# Nanobody variants against a Phycisphaerae helix-turn-helix domain protein

Target: MQSETRLPESLSNSSDLRVWPARPAAFGELLTPIEAAQYLRLDEIDAHTPASAVRTLNYWRDKRQLKATKFARRVWYRRAELDRFMELKTEQ

Starting nanobody, numbered sequentially: EVQLVESGGGLVQAGGSLRLSCAASGSIRNFAAGGWYRQAPGKQRVVVASIVDNDLIDYSNSVKGRFTISRDNAKNTVYLQMNSLKPEDTAVYYCWLLILGRGAYWGQGTQVTVSS

Structure prediction before any mutation:
């Protein structure tokens, strides 16, 4: 495990939606909206901020194309759901 | 691998129009989002327009009402219709496409020059 891949606690505590946090070394099975955006690689678009990427996820939820999981009064995305979503979006 | 080919740039007089095209080739079946940036000489690259799927569209304030982004899914192509061009629109325009989970792909840029 590389120590330089961890986001400093002070930076992650700021929760600045204008700056992407470090990409996780491994994704869990239940992802926050920011982690889901990174899993889909929305962070690779220079114009996308974390806030705009979360807006894009909400757009896909509103279209009923992407399912979220509500747990502990928060929105989460299951990794399996993101995998299914990506497969559907790349198929013709 | 995916390659993006931009076209439609050139020299135009102020008040004129140009249509930029950005076509994807290679082993791409679909892209989730696309867009355009521009970079003027000596300045940072800035957002122009983006489209997610077919209908989540955003523009920078400097181009709203003058530029229109669109896509043709059958051709894996993103377009930028640029009307009422001004000298301050002079820049290299770069397209990008996003394939979910695989990442963003970028064009080499096309020069747009608007003379007064």
């Amino acid at each position: 495990m590389q120590s330089e891949t961890r986001l400093p606690e002070s930076l992650s505590n700021s929760s600045d939606l204008r700056v992407w946090p470090a990409r996780p070394a491994a994704f869990g099975e239940l992802l926050t909206p920011i982690e889901a955006a990174q899993y889909l690689r929305l962070d690779e678009i220079d114009a996308h901020t974390p806030a705009s990427a979360v807006r894009t996820l909400n757009y896909w939820r509103d279209k009923r194309q992407l399912k979220a999981t509500k747990f502990a009064r928060r929105v989460w995305y299951r990794r399996a759901e993101l995998d299914r979503f990506m497969e559907l979006k790349t198929e013709q | 691998e995916v390659q993006l080919v931009e076209s439609g740039g050139g020299l135009v007089q102020a008040g004129g129009s140009l249509r930029l095209s950005c076509a994807a080739s290679g082993s791409i079946r679909n892209f989730a989002a696309g867009g355009w940036y521009r970079q003027a000489p000596g300045k940072q690259r800035v957002v122009v327009a983006s489209i997610v799927d077919n209908d989540l569209i955003d523009y920078s304030n400097s181009v709203k009402g003058r530029f229109t982004i669109s896509r043709d899914n059958a051709k894996n192509t993103v377009y930028l219709q640029m009307n009422s061009l001004k000298p301050e629109d002079t820049a290299v325009y770069y397209c990008w496409l996003l394939i979910l989970g695989r990442g963003a792909y970028w064009g080499q840029g096309t020069q747009v020059t608007v003379s007064s």

All structures and binding effects were computed rather than measured.

## 1. Positions 98, 101 and 104

The nanobody's CDR3 loop received three replacements: leucine 98 to phenylalanine, glycine 101 to aspartate and alanine 104 to glycine. Leu98 had touched target Leu42 and Ile45, while the backbones of Gly101 and Ala104 had hydrogen-bonded to target Leu40/Arg41 and Glu44, respectively.

Predicted binding was far weaker, with no reliable pose, so the starting design remained the template. Aspartate may have been repelled by nearby acidic target residues.

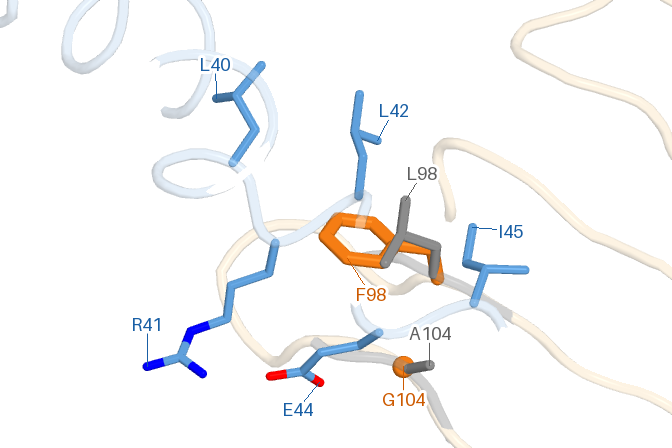
Leucine 98 to phenylalanine and alanine 104 to glycine, overlaid on the earlier pose (old side chains gray, new orange), with target Leu42, Glu44 and Ile45 in blue. Only one of the repeated predictions is pictured each time, with dashes for its possible hydrogen bonds; the description keeps to bonds found in a majority of the models.

## 2. Positions 98, 100 and 101

This variant combined leucine 98 to phenylalanine, leucine 100 to phenylalanine and glycine 101 to arginine. Leu100 had rested against target Trp60, Phe85 and Lys89.

It was more likely to bind, by the model, and became the template. In a shifted pose, Phe98 added target Arg41, Phe100 kept leucine's partners, and Arg101 reached target Met86 and Thr90 but lost the Leu40 bond. The larger side chains probably covered more nonpolar surface.

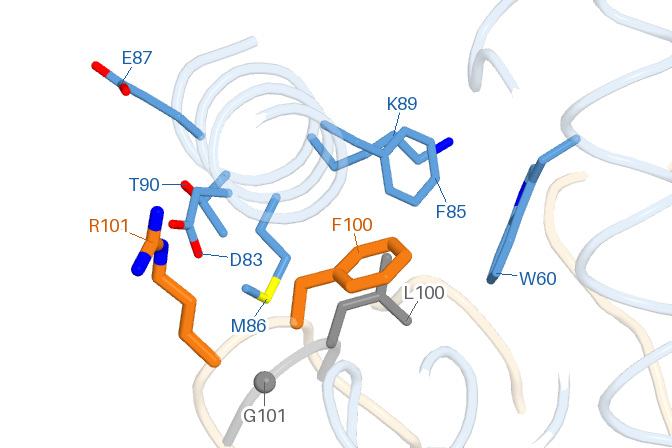
Leucine 100 to phenylalanine and glycine 101 to arginine, superposed near target Trp60, Phe85 and Met86.

## 3. Positions 33 and 56

Alanine 33 to methionine in CDR1 accompanied leucine 56 to tyrosine in CDR2. Ala33 had lacked a steady partner; Leu56 had touched target Tyr59.

The pair was predicted to stabilize the complex and was kept. Met33 reached target Ile45, His48 and Trp60, plausibly filling empty space, while Tyr56 offered target Tyr59 an aromatic neighbor.

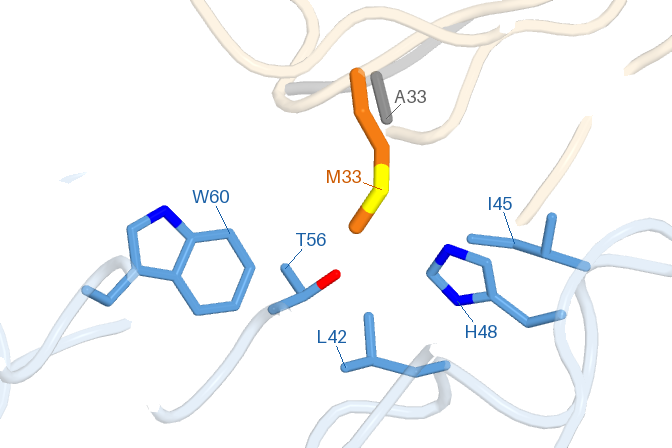
Alanine 33 to methionine beside target Ile45, His48 and Trp60.

## 4. Positions 29, 101 and 104

The replacements were arginine 29 to serine, arginine 101 to glycine and alanine 104 to threonine. The old residues had contacted target Gln92, Arg41/Met86 and Glu44, respectively.

These were expected to reduce affinity and were dropped. Ser29 had no steady partner, Gly101 only grazed target Thr90, and Thr104 brushed Glu44 and Ile45. Lost coverage apparently outweighed gains elsewhere, including a salt bridge from binder Asp58 to target Arg55.

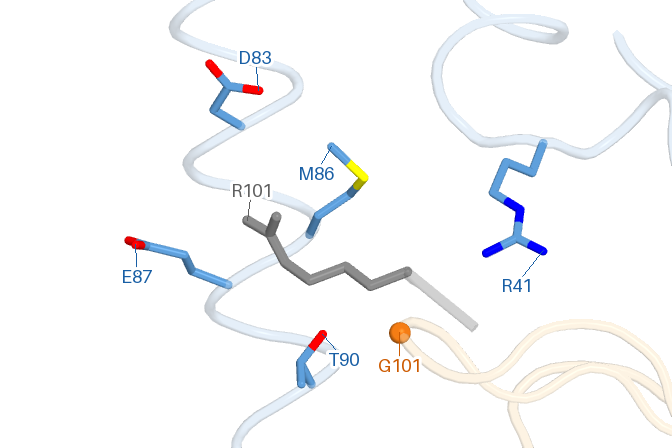
Arginine 101 to glycine near target Arg41, Met86 and Thr90.

## 5. Positions 100 and 101

Phenylalanine 100 to leucine and arginine 101 to glycine restored two starting residues. Phe100 had nestled among target Leu40, Trp60, Phe85, Met86 and Lys89; Arg101 had engaged Arg41 and Met86.

The template stayed, as predicted binding was much weaker. Leu100 lost target Met86 and Gly101 scarcely reached it, suggesting that covering this hydrophobic residue mattered.

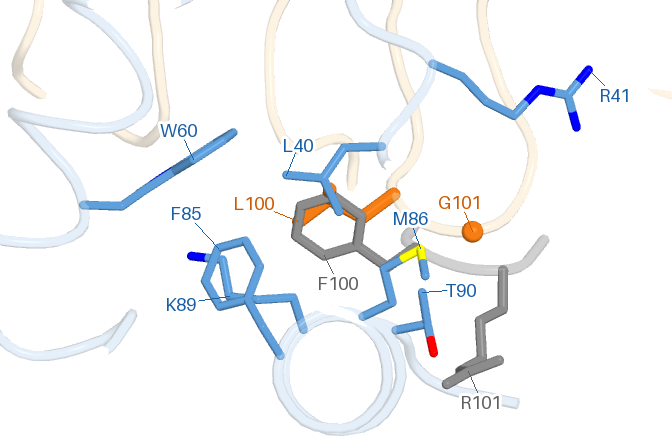
Phenylalanine 100 to leucine and arginine 101 to glycine around target Trp60, Phe85 and Met86.

## 6. Positions 56, 98 and 101

Next came tyrosine 56 to glutamate, phenylalanine 98 to glutamate and arginine 101 to tryptophan. Tyr56 had lain against target Tyr59, Phe98 against Arg41, Leu42 and Ile45, and Arg101 against Met86.

The variant was far less likely to bind, by the model, and was discarded. No dependable pose emerged, perhaps because burying carboxylates against nonpolar surfaces costs them their water.

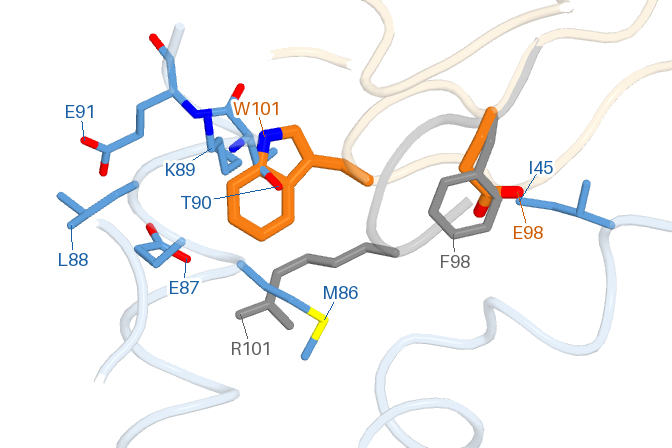
Arginine 101 to tryptophan and phenylalanine 98 to glutamate, overlaid near target Ile45, Met86 and Thr90.

## 7. Positions 53 and 100

Aspartate 53 to serine in CDR2 was paired with phenylalanine 100 to glycine. Asp53 had only skimmed target Tyr59 in this template, whereas Phe100 had filled the pocket around target Trp60 and Phe85.

The pair was predicted to destabilize the complex severely and was not kept. The pose became uncertain, probably because glycine left that pocket empty, though serine may have contributed.

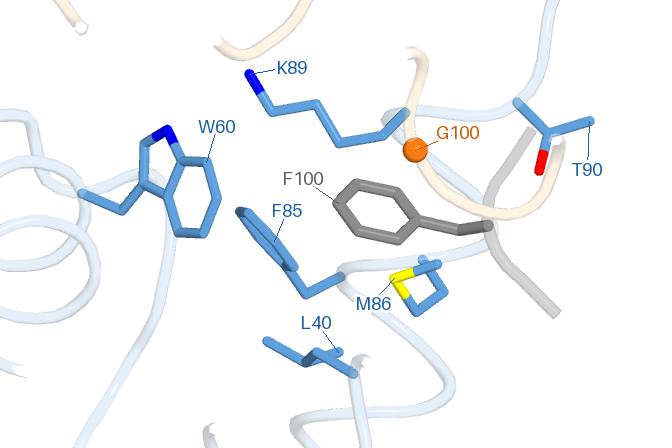
Phenylalanine 100 to glycine amid target Leu40, Trp60, Phe85 and Met86.

## 8. Positions 31, 57 and 104

This variant carried phenylalanine 31 to tyrosine, isoleucine 57 to proline and alanine 104 to threonine. Only Ala104 had a steady partner, target Glu44.

Predicted binding was stronger, making this the template. Tyr31 and Pro57 made no steady contact, and Thr104 lightly touched target Glu44 and Ile45. Elsewhere, binder Asp53 gained a salt bridge to target Lys63 and binder Val47 met target Asp46, while Met33 lost target Trp60. The effect may have been indirect, through loop shape.

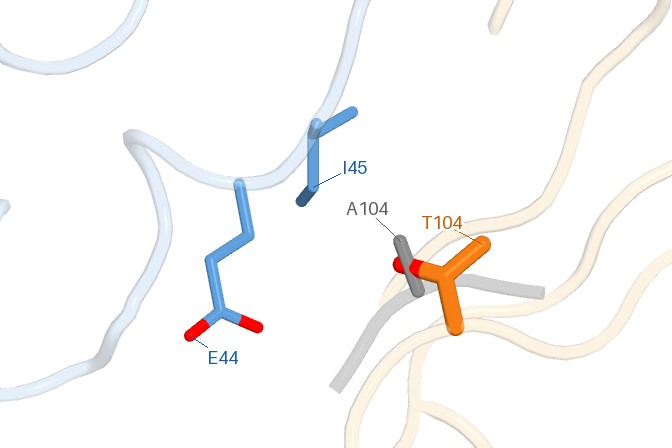
Alanine 104 to threonine beside target Glu44 and Ile45.

## 9. Positions 29, 52 and 104

Arginine 29 to isoleucine, valine 52 to tryptophan and threonine 104 to isoleucine came together. Val52 had sat against target Thr56, Tyr59 and Trp60; Arg29 had grazed Gln92, and Thr104 Glu44 and Ile45.

Expected to reduce affinity sharply, the set was dropped. The model could not place the nanobody reliably; tryptophan was possibly too bulky for valine's niche.

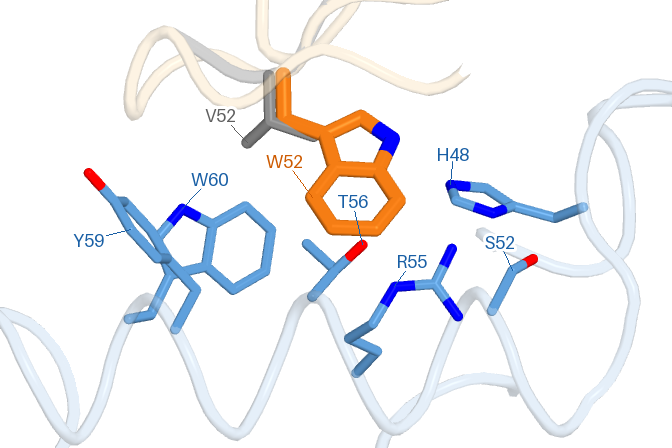
Valine 52 to tryptophan near target Thr56, Tyr59 and Trp60.

## 10. Positions 33 and 104

Methionine 33 to alanine and threonine 104 to alanine reversed two earlier replacements. Met33 had touched target Ile45 and His48, and Thr104 had brushed Glu44 and Ile45.

Predicted binding was far weaker, leaving the template unchanged. Ala33 lost both partners and Ala104 grazed only target Glu44. Together with variant 3, this pointed to methionine's reach as the likelier factor.

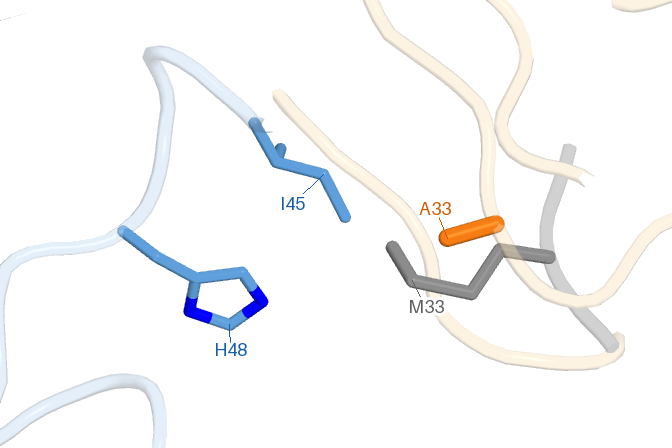
Methionine 33 to alanine opposite target Ile45 and His48.

## 11. Positions 53, 100 and 101

The replacements were aspartate 53 to glutamate, phenylalanine 100 to arginine and arginine 101 to isoleucine. Asp53 had hydrogen-bonded to target Trp60 and formed salt bridges with Lys63 and Lys89. Phe100 had occupied its pocket, and Arg101 had paired with target Asp83 and Glu87.

By the model, binding was much less likely, so none was kept. No trustworthy pose remained. Charge in the hydrophobic pocket and the removal of Arg101's salt bridges could both have hurt.

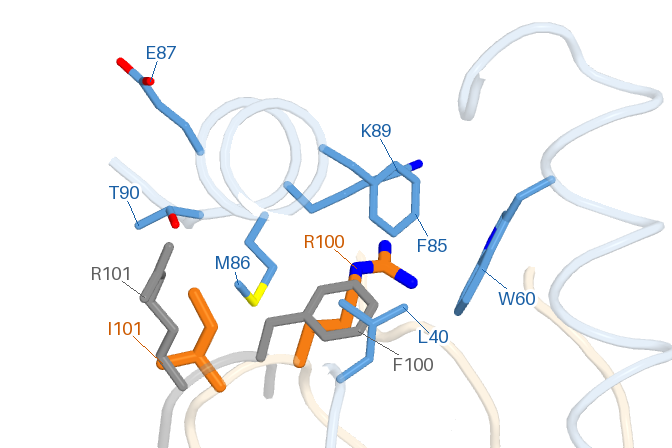
Phenylalanine 100 to arginine and arginine 101 to isoleucine near target Trp60, Phe85 and Glu87.

## 12. Positions 56, 98 and 103

Tyrosine 56 to glutamate joined phenylalanine 98 to isoleucine and CDR3's glycine 103 to tyrosine. Tyr56 had contacted target Tyr59, Phe98 had covered Arg41, Leu42 and Ile45, and Gly103 had skimmed Arg41.

The variant was predicted to destabilize the complex greatly and was discarded. Its pose was unresolved; losing two aromatic contacts or crowding target Arg41 might explain this.

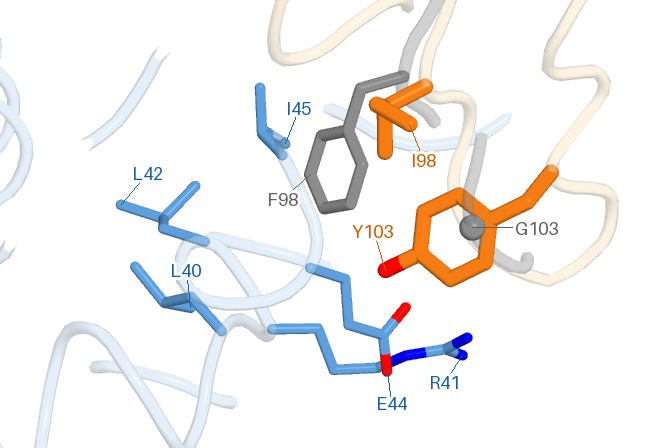
Phenylalanine 98 to isoleucine and glycine 103 to tyrosine, overlaid near target Arg41, Leu42 and Ile45.

## 13. Positions 32 and 98

Alanine 32 to leucine in CDR1 accompanied phenylalanine 98 to valine. Ala32 had just reached target Trp60, and Phe98 had lain across Arg41, Leu42 and Ile45.

The template was retained because predicted binding was much weaker, with no settled pose. Valine may have been too short, or leucine too large beside target Trp60.

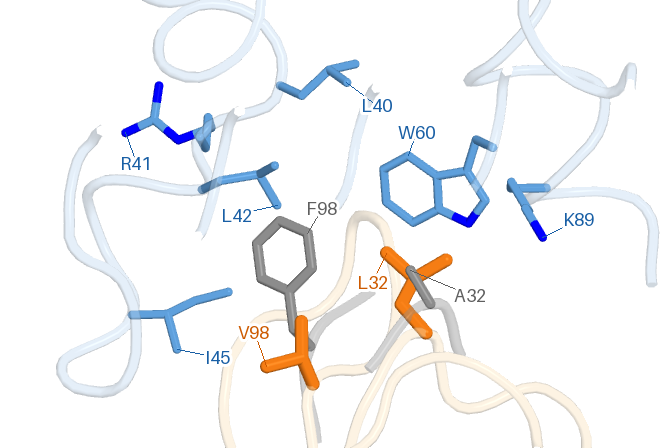
Phenylalanine 98 to valine and alanine 32 to leucine near target Leu42, Ile45 and Trp60.

## 14. Positions 56 and 100

This variant combined tyrosine 56 to leucine with phenylalanine 100 to valine. Tyr56 had touched target Tyr59, and Phe100 the pocket around Trp60.

The pair was expected to reduce affinity greatly and was dropped. Leu56 still met target Tyr59, but Val100 kept only Met86 and Lys89, and binder Asp53 lost its bridge to target Lys63. Hydrophobicity without depth seemed insufficient at position 100.

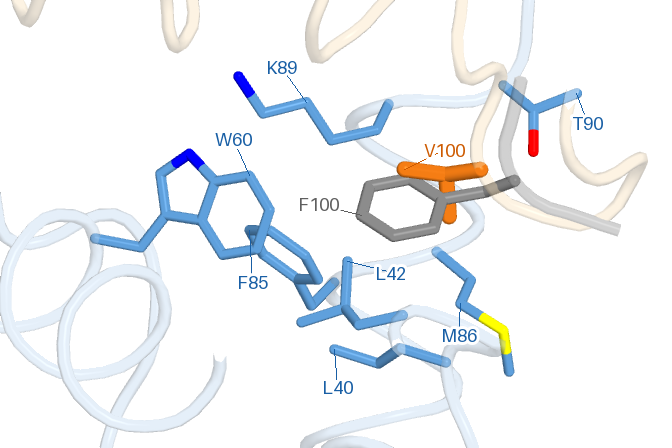
Phenylalanine 100 to valine among target Trp60, Phe85, Met86 and Lys89.

## 15. Positions 53 and 100

Aspartate 53 to asparagine and phenylalanine 100 to glutamine introduced two amides. Asp53 had bridged target Lys63 and Lys89, beside Phe100's pocket.

The variant was far less likely to bind, by the model, and was set aside without a credible pose. Asparagine could not form salt bridges, and polar glutamine presumably suited the pocket poorly.

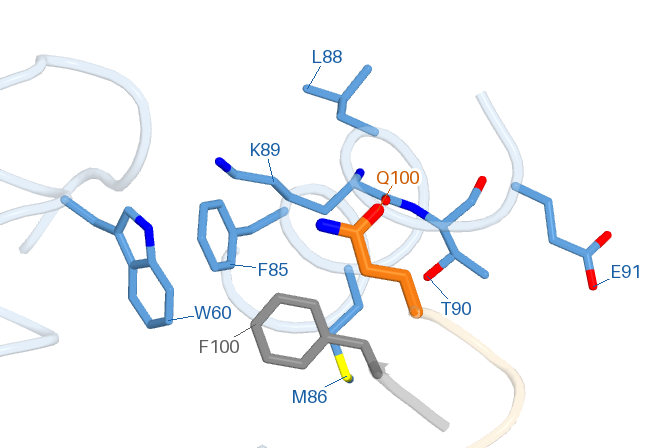
Phenylalanine 100 to glutamine, overlaid near target Trp60, Phe85 and Met86.

## 16. Positions 29 and 34

CDR1 received arginine 29 to threonine and glycine 34 to serine. Arg29 had grazed target Gln92, and Gly34 had no steady partner.

Both were kept, being expected to enhance affinity. Thr29 settled against target Thr90, while Ser34 made no lasting contact. Binder Asn30 gained a hydrogen bond to target Lys89's backbone and Ala32 rested on target Trp60, although Phe98 lost target Leu42. CDR1 may have seated more closely.

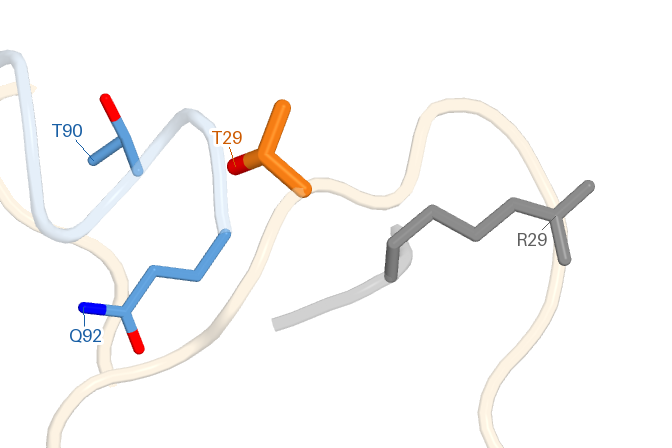
Arginine 29 to threonine near target Thr90 and Gln92.

## What the predictions favored

Variant 16 was the best overall, with a confidently modelled interface and far stronger predicted binding than the starting design.

Final sequence: EVQLVESGGGLVQAGGSLRLSCAASGSITNYAMSGWYRQAPGKQRVVVASIVDNDYPDYSNSVKGRFTISRDNAKNTVYLQMNSLKPEDTAVYYCWLFIFRRGTYWGQGTQVTVSS

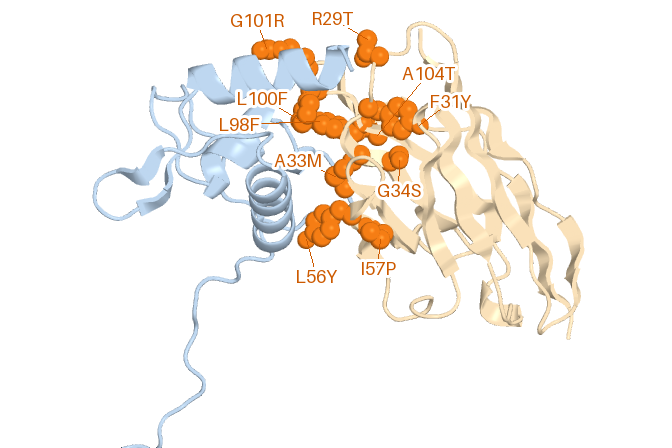
The final complex, with the target pale blue, the nanobody pale orange and replaced side chains as orange spheres.

The predictions favored phenylalanine at binder position 100, among target Leu40, Trp60, Phe85, Met86 and Lys89, and at 98, over target Arg41 and Ile45. Methionine at 33 reached target Ile45 and His48, while compact Val52 and aromatic Tyr56 flanked target Tyr59. Complementary charges bordered this core: binder Asp53 faced target Lys63 and Lys89, and binder Arg101 faced target Asp83 while covering Met86.

Variants were disfavored when they put smaller or polar side chains at 98 or 100, shortened 33, enlarged 32 or 52, placed glutamate at 56, or replaced Asp53 or Arg101. No replacement was tried alone, so these preferences remained inferences.